The target, a DUF4313 domain-containing protein from Mammaliicoccus sciuri: MKVNYNNKTLKIDVELYLTGTTGIIAYDEDGEVYGQLTTNTVVPMLEEWITVDTNNYPSVDKALIEAGIIEQEPITYVHSGFCSYPMYSLTDEVCSIALESSE

The starting binder, a nanobody numbered sequentially along its chain: QVQLQESGGGLVQAGGSLRLSCAASGRTDSIYAMGWFRQAPGKEREFVAAINLSSGSTYDADSVKGRFAISRDNAKNTVYLQMNSLKPEDTAVYYCAAFARYREGGRLVRFRYWGQGTQVTVSS

The two are predicted to dock like this:
């Protein structure tokens, strides 16, 4: 999966964490880790609900929406420390890919 | 395929308590989580609380943390919302939601089911 962010084309992997939540890891075009675009602040208990790290990656939720990775409307906001993070549902297509990868 | 039956809403004075119930029926084996949302007049629907039915883990919205508690009775596929220290700002229609998932023809199919809503009115 690919996302245009910060004048870069990033490769996106959706991974299931040990806590039962799902994470989004971004790689640059050279295959190096760009970063983790999600946070592990509060576990939402649903694999399809992810918390986007808009603090370290400003507006990356908009890029993920445009790429069809997450649904357009945040479900809620999660507060951790001094930061507020939007929580979104993964799209059906991406959720299916993540489940296949975890098998 | 899943039906949700809510109960427990009503009129209560500020500082009071209510307990909402939501019973799921039908294809309940496909439900992996249940929760509560609310909608006040002229506002968008707001997440309140959810519970993972397998792990029992819960998540509460910050606006209700410490005052509301979600719980479950897995024997009947029923979830509860205990609402304490109620405020006029909690006045809304409360909707039960069920989150279901299953494979059909090798494709993931996700469903979100909603109850009809129950009115909670908190008088000052």
């Amino acid at each position: 999966m690919k996302v245009n962010y910060n004048n870069k084309t990033l490769k996106i992997d959706v991974e299931l964490y040990l806590t039962g939540t799902t994470g989004i890891i971004a790689y640059d075009e050279d295959g190096e880790v760009y970063g983790q675009l999600t946070t592990n602040t509060v576990v939402p208990m649903l694999e399809e609900w992810i918390t986007v790290d808009t603090n370290n990656y400003p507006s990356v939720d908009k890029a993920l929406i445009e790429a069809g990775i997450i649904e357009q409307e945040p479900i809620t906001y999660v507060h951790s420390g001094f930061c507020s993070y939007p929580m979104y549902s993964l799209t059906d297509e991406v959720c299916s890919i993540a489940l296949e990868s975890s098998e | 395929q899943v039906q949700l039956q809510e109960s427990g809403g009503g009129l209560v004075q500020a500082g009071g308590s209510l307990r909402l119930s939501c019973a799921a029926s039908g294809r309940t084996d496909s439900i992996y989580a249940m929760g509560w949302f609310r909608q006040a007049p002229g506002k968008e629907r707001e997440f309140v609380a959810a519970i993972n039915l397998s792990s029992g883990s819960t998540y509460d919205a910050d606006s209700v943390k410490g005052r509301f508690a979600i719980s479950r009775d897995n024997a009947k596929n029923t979830v509860y919302l205990q609402m304490n220290s109620l405020k006029p700002e909690d006045t809304a229609v409360y909707y039960c939601a069920a989150f279901a998932r299953y494979r059909e023809g090798g494709r993931l199919v996700r469903f979100r089911y909603w109850g009809q809503g129950t009115q909670v009115t908190v008088s000052s």

The site centred on a target loop running from Val42 to Glu48, greasy at Met45 and Leu46 and acidic at Glu47 and Glu48. Beside it lay strand residues, including Trp49 and Met87, and a helical stretch from Asp92 to Glu100. The nanobody's CDR1 and CDR2 met the loop, its CDR3 reached across to the helix, and its framework leaned on the strands.

Every structure and binding outcome here was predicted by computer, and none was measured. Each trial mutated the best nanobody so far, called the template, and was compared with it.

## Trial 1: position 57

The variant with tyrosine in place of Ser57 was predicted to bind on par with the template. This CDR2 serine had only grazed the target's Met45, whereas the ring lay against Val43 and Met45. Elsewhere, the binder's Arg112 gained a salt bridge to the target's Glu71. The extra contacts brought no clear benefit, and the template stayed.

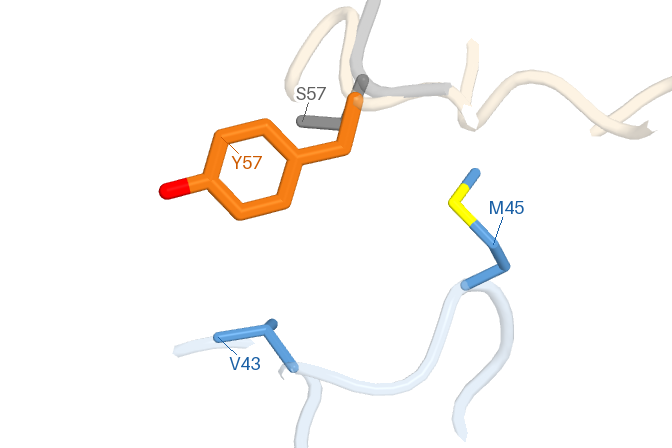
Tyrosine in place of Ser57 beside Val43 and Met45, with the old side chain gray, the new one orange and target residues blue. Throughout, dashed lines are the polar contacts of just the one model drawn; the text counts only contacts that most of the models share.

## Trial 2: positions 55 and 57

With proline in place of Ser55 and glutamine in place of Ser57, the modelled complex seemed more loosely bound. Neither serine had offered the target much, yet the variant could not be placed reliably. Proline restricts the backbone and may have distorted CDR2, though its effect was not isolated.

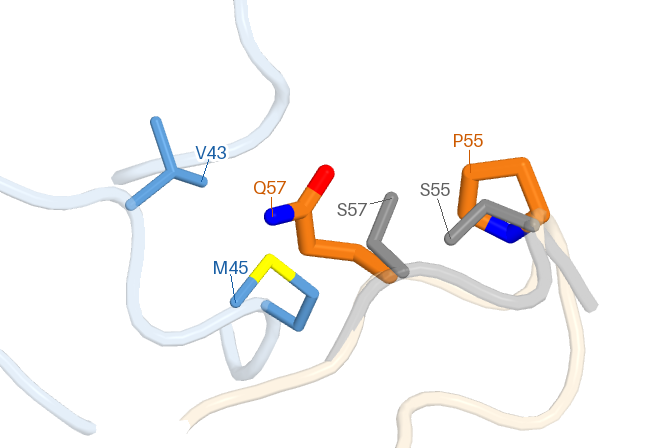
Pro55 and Gln57 near the target's Val43 and Met45, overlaid on the template's pose.

## Trial 3: positions 110 and 112

Introducing alanine in place of Arg110 and asparagine in place of Arg112 brought a decline in predicted binding. In CDR3, Arg110 had formed salt bridges with the target's Glu48 and Asp92, packed against Cys95 and hydrogen-bonded to the Leu90 backbone, while Arg112 was peripheral. No dependable pose emerged, perhaps because alanine left that space unfilled.

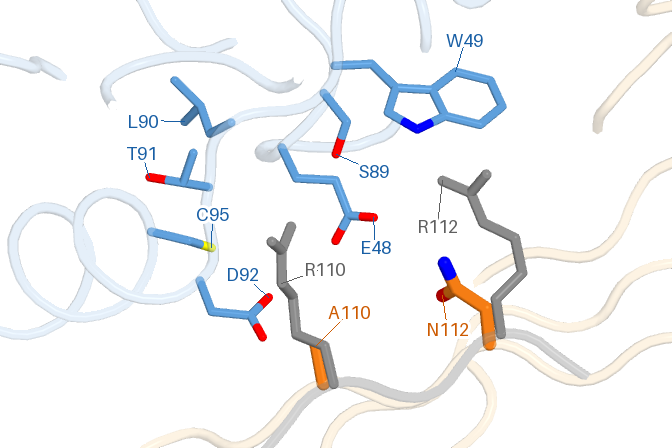
Ala110 and Asn112 overlaid on the template's pose, near the target's Glu48, Ser89, Asp92 and Cys95.

## Trial 4: positions 50 and 59

With tyrosine in place of Ala50 and tryptophan in place of Tyr59, the binder's computed hold loosened. Ala50 had sat against the target's Trp49, and Tyr59 against Val42, Met45 and Met87. Enlarging both CDR2 residues may have crowded this patch, although the variant's pose was too uncertain to tell.

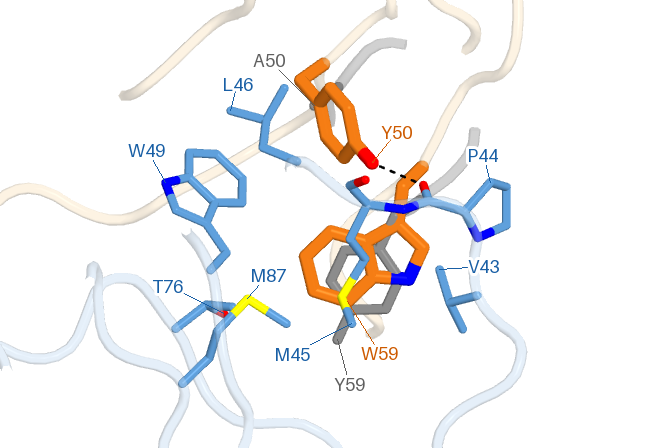
Tyr50 and Trp59 with the target's Met45, Trp49 and Met87.

## Trial 5: positions 50 and 59

Given serine in place of Ala50 and arginine in place of Tyr59, recognition of the target was expected to deteriorate. Again there was no trustworthy pose. A hydroxyl and a positive charge were plausibly poor partners for the same greasy patch.

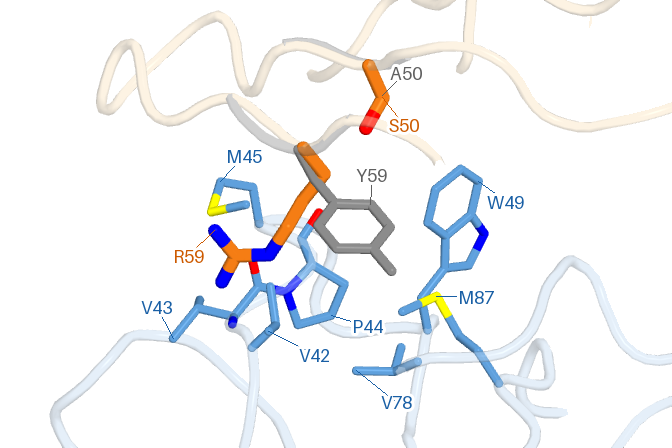
Ser50 and Arg59 overlaid on the template's pose, by the target's Val42, Met45, Trp49 and Met87.

## Trial 6: positions 59 and 112

The variant with tryptophan in place of Tyr59 and serine in place of Arg112 was predicted to bind more weakly. Its position on the target was unresolved. Arg112 had made only glancing contacts and both Trp59 variants had lost ground, so suspicion fell on the bulky indole.

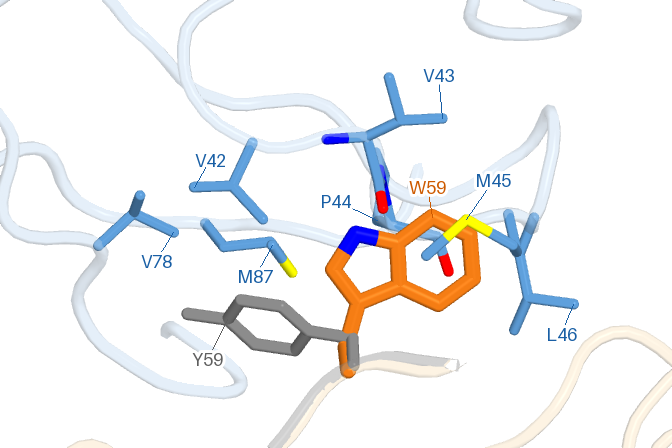
Trp59 overlaid on the template's pose, near the target's Val42, Met45 and Met87.

## Trial 7: positions 32 and 103

With histidine in place of Tyr32 and lysine in place of Arg103, the modelled complex seemed just as tightly bound. In CDR1, histidine kept tyrosine's packing on the target's Leu46 but lost its hydrogen bond to Glu48. In CDR3, lysine gave up the salt bridge to the target's Glu103. Neither polar link appeared essential, and the template was unchanged.

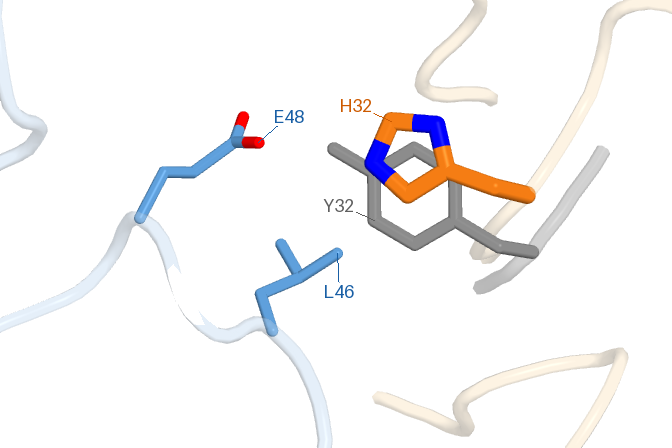
Histidine in place of Tyr32 beside the target's Leu46 and Glu48.

## Trial 8: positions 58 and 101

Putting leucine in place of Thr58 and tyrosine in place of Arg101 led to a decline in computed binding. Thr58 had brushed the target's Met45, and Arg101 in CDR3 had paired with Glu47. Tyrosine cannot form that salt bridge, but without a credible pose the cause remained open.

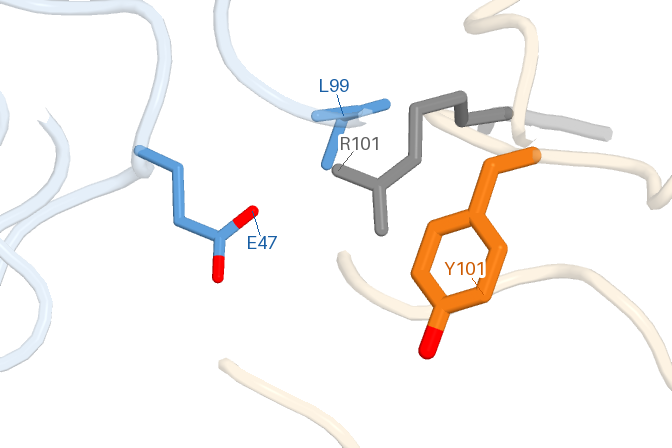
Tyrosine in place of Arg101 near the target's Glu47 and Leu99.

## Trial 9: positions 57 and 59

With asparagine in place of Ser57 and leucine in place of Tyr59, the binder's predicted hold tightened. Asn57 packed on the target's Val43 and hydrogen-bonded to the Pro44 backbone, neither of which serine had done. Leu59 kept Met45 and Met87 while trading Val42 for Trp49. An unfavorable approach of the binder's Glu44 to the target's Glu73 also disappeared.

An amide suits exposed backbone and leucine suits a greasy patch, so either could have helped. Both entered the template.

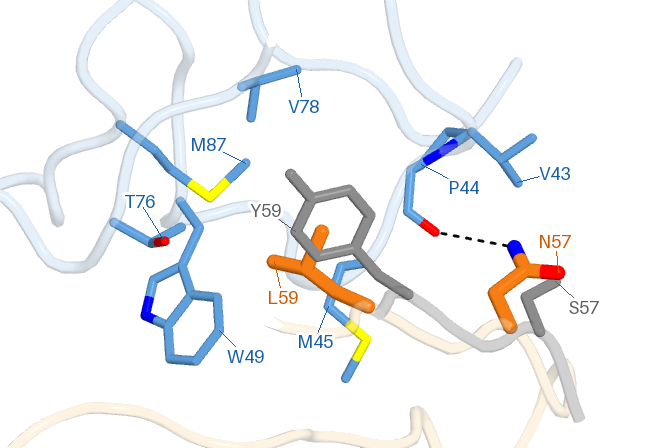
Asn57 and Leu59 with the target's Val43, Pro44, Met45, Trp49 and Met87.

## Trial 10: position 52

With aspartate in place of Asn52, recognition was expected to deteriorate. This CDR2 asparagine had rested on the target's Met45 and hydrogen-bonded to its backbone, and the variant found no convincing pose. Aspartate has nearly the same shape, which pointed to the lost hydrogen-bond donor or the added negative charge near an acidic loop.

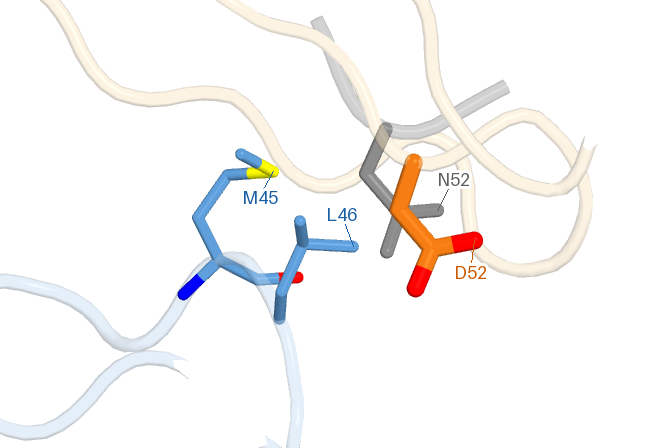
Aspartate in place of Asn52 by the target's Met45 and Leu46.

## Trial 11: position 52

The variant with tryptophan in place of Asn52 was predicted to bind far more weakly. It could not be positioned with any certainty. The large ring presumably did not fit where the compact amide had met the target's backbone.

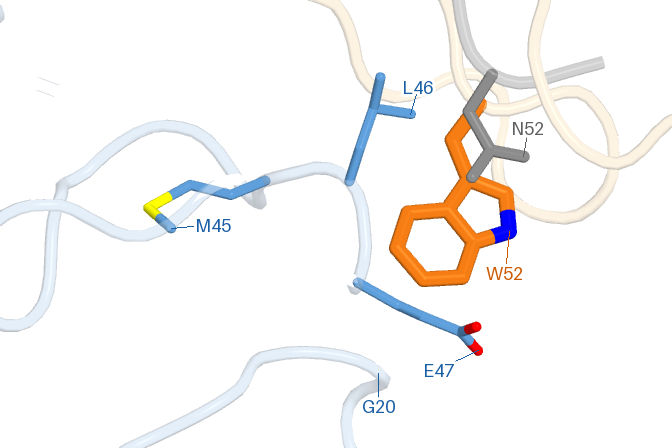
Tryptophan in place of Asn52 near the target's Met45, Leu46 and Glu47.

## Trial 12: positions 52 and 57

With serine in place of Asn52 and tyrosine in place of Asn57, the modelled complex seemed more loosely bound. Ser52 scarcely reached the target's Met45, and Tyr57 packed on Val43 and Met45 without bonding to Pro44. Both hydrogen bonds to the loop's backbone were gone, and the ring apparently could not compensate.

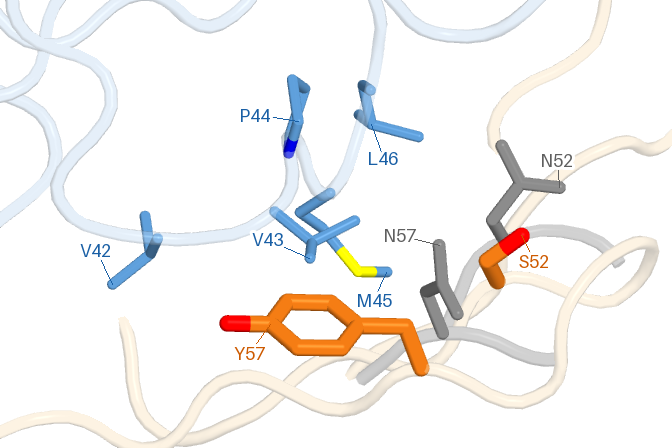
Ser52 and Tyr57 along the target's Val43, Pro44 and Met45.

## Trial 13: positions 101 and 107

Introducing glycine in place of Arg101 and tryptophan in place of Arg107 gave no real shift in predicted binding. The salt bridge to the target's Glu47 vanished, as did a faint touch on Glu100, and neither new residue found a lasting partner. The bridge therefore looked dispensable here, and its loss an unlikely sole explanation for trial 8. The template kept both arginines.

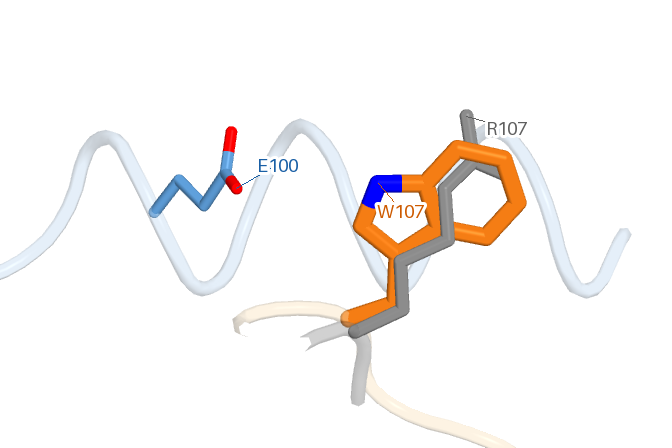
Tryptophan in place of Arg107 near the target's Glu100.

## Trial 14: positions 51 and 58

With phenylalanine in place of Ile51 and tyrosine in place of Thr58, the computed hold was essentially unchanged. Both CDR2 positions only skimmed the target's Met45, before and after. The rings added no useful packing and were not kept.

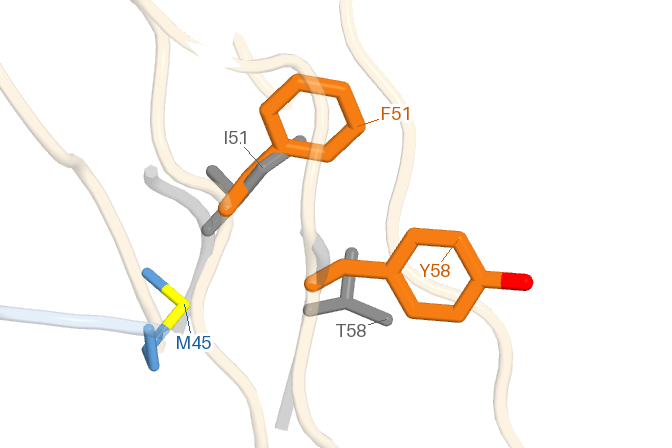
Phe51 and Tyr58 near the target's Met45.

## Trial 15: positions 33 and 108

Given valine in place of Ala33 and phenylalanine in place of Leu108, recognition was expected to continue much as before. Valine packed on the target's Leu46 as alanine had. In CDR3, Leu108 had packed on the target's Leu99 and made a backbone hydrogen bond to Ser96, whereas phenylalanine just grazed Leu99. The contacts did not explain why that cost so little, and the template stood.

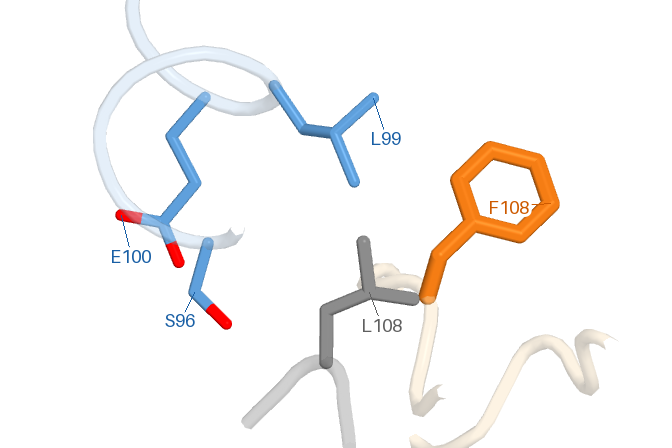
Phenylalanine in place of Leu108 by the target's Ser96, Leu99 and Glu100.

## Trial 16: position 112

The variant with asparagine in place of Arg112 was predicted to bind on par with the template, which stayed. Marginal contacts with the target's Glu71 and Ser89 disappeared, along with the packing of the binder's Arg110 on Glu48. Though tested on a later template, this suggested that Ala110 had caused the decline in trial 3.

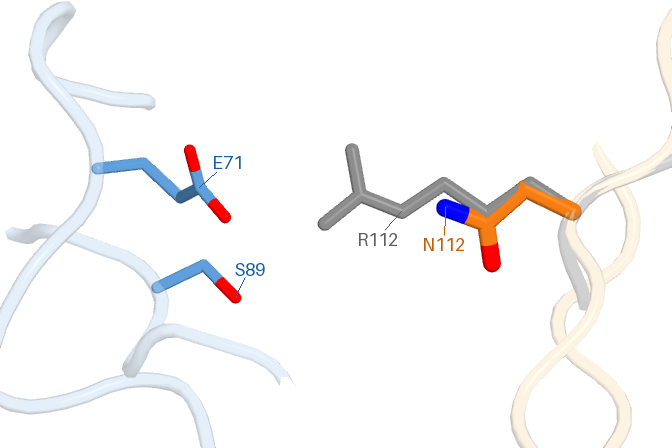
Asparagine in place of Arg112 near the target's Glu71 and Ser89.

## Trial 17: positions 32 and 108

With arginine in place of Tyr32 and tyrosine in place of Leu108, the modelled complex seemed far more tightly bound. Arg32 still packed on the target's Leu46, but replaced a hydrogen bond to Glu48 with salt bridges to both Glu47 and Glu48. Tyr108 retained Leu99 and swapped the Ser96 hydrogen bond for one to the target's Glu103. The binder's Arg101 also settled against Leu99, although its Glu44 again neared the target's Glu73.

Arginine's greasy stem and charged tip plausibly matched this mixed loop, but neither mutation was tested alone. Both were carried forward.

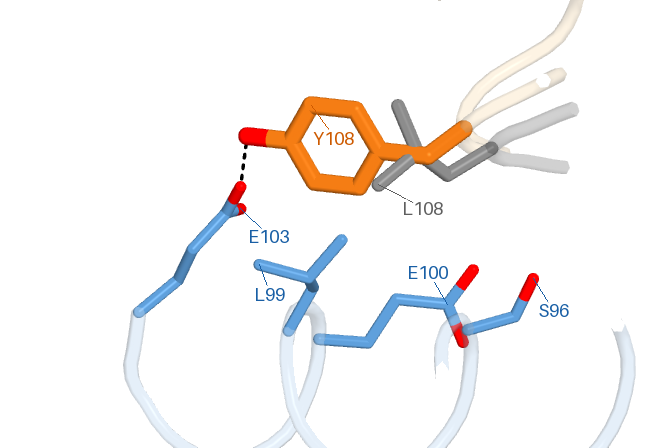
Tyrosine in place of Leu108 beside the target's Ser96, Leu99 and Glu103.

## Trial 18: position 110

Putting leucine in place of Arg110 brought an improvement in predicted binding. The salt bridges to the target's Glu48 and Asp92 went, as did hydrogen bonds to Ser89 and Leu90. Yet leucine still packed on Glu48, Asp92 and Cys95, and made a backbone hydrogen bond to Asp92.

Nearby, the binder's Arg101 picked up the target's Glu48, and Tyr108 exchanged its bond to Glu103 for packing on Ser96. In the framework, Phe47 left the target's Trp49 and Glu44 drew away from Glu73. Set against the alanine variant, this suggested that filling the space mattered more than charge. Leu110 joined the template.

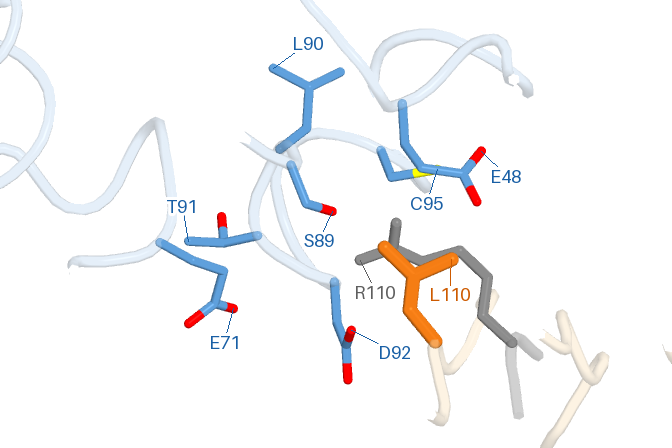
Leucine in place of Arg110 among the target's Glu48, Leu90, Asp92 and Cys95.

## Trial 19: positions 99 and 101

With leucine in place of Phe99 and isoleucine in place of Arg101, the computed hold loosened sharply, leaving no reliable pose. Phe99 in CDR3 had covered the target's Leu46 and Trp49, while Arg101 bridged Glu47 and Glu48 and touched Leu99. Glycine's earlier tolerance at 101 hinted that the lost ring mattered, but Arg101 had since gained contacts, so either mutation could have been responsible.

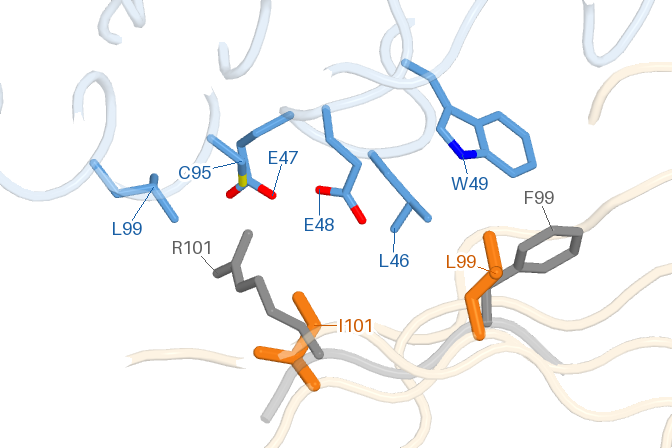
Leu99 and Ile101 overlaid on the template's pose, near the target's Leu46, Glu47, Glu48 and Trp49.

## What this target wants

The best design came from trial 18 and carried Arg32, Asn57, Leu59, Tyr108 and Leu110. It had a confidently modelled interface and was predicted to bind far better than the start.

Its sequence: QVQLQESGGGLVQAGGSLRLSCAASGRTDSIRAMGWFRQAPGKEREFVAAINLSSGNTLDADSVKGRFAISRDNAKNTVYLQMNSLKPEDTAVYYCAAFARYREGGRYVLFRYWGQGTQVTVSS

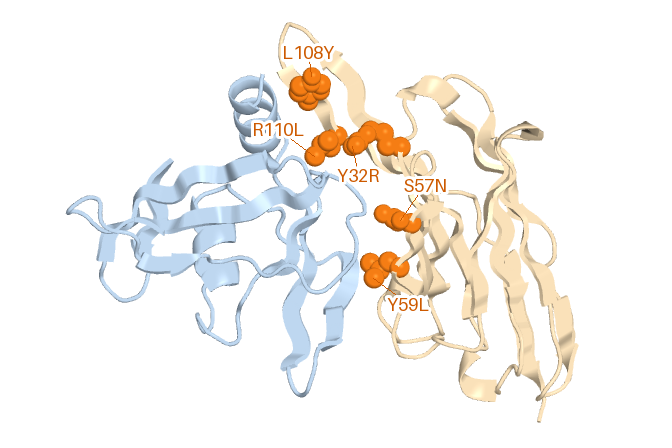
The whole final complex, with the target pale blue, the binder pale orange and side chains that differ from the start as orange spheres.

The predictions favored compact amides at binder positions 52 and 57, hydrogen-bonding to the backbone of the target's Met45 and Pro44. Around them they favored nonpolar packing: Ala50 and Phe99 on the target's Trp49, and Leu59 on Val42, Met45 and Met87. Positive charge appeared best placed at Arg32 and Arg101, facing the target's Glu47 and Glu48, while the helix suited tyrosine at binder position 108 and leucine at 110. The framework's Phe47 and Asp62, never mutated, added contacts with the target's strands.

The predictions argued against aspartate or tryptophan at binder position 52. Less certainly, because the mutations came in pairs, they disfavored serine at 52, proline at 55, tryptophan or arginine at 59, alanine at 110, and replacing Phe99 and Arg101 together. Extra bulk at the fringes, at 51, 58 or 107, brought no predicted gain.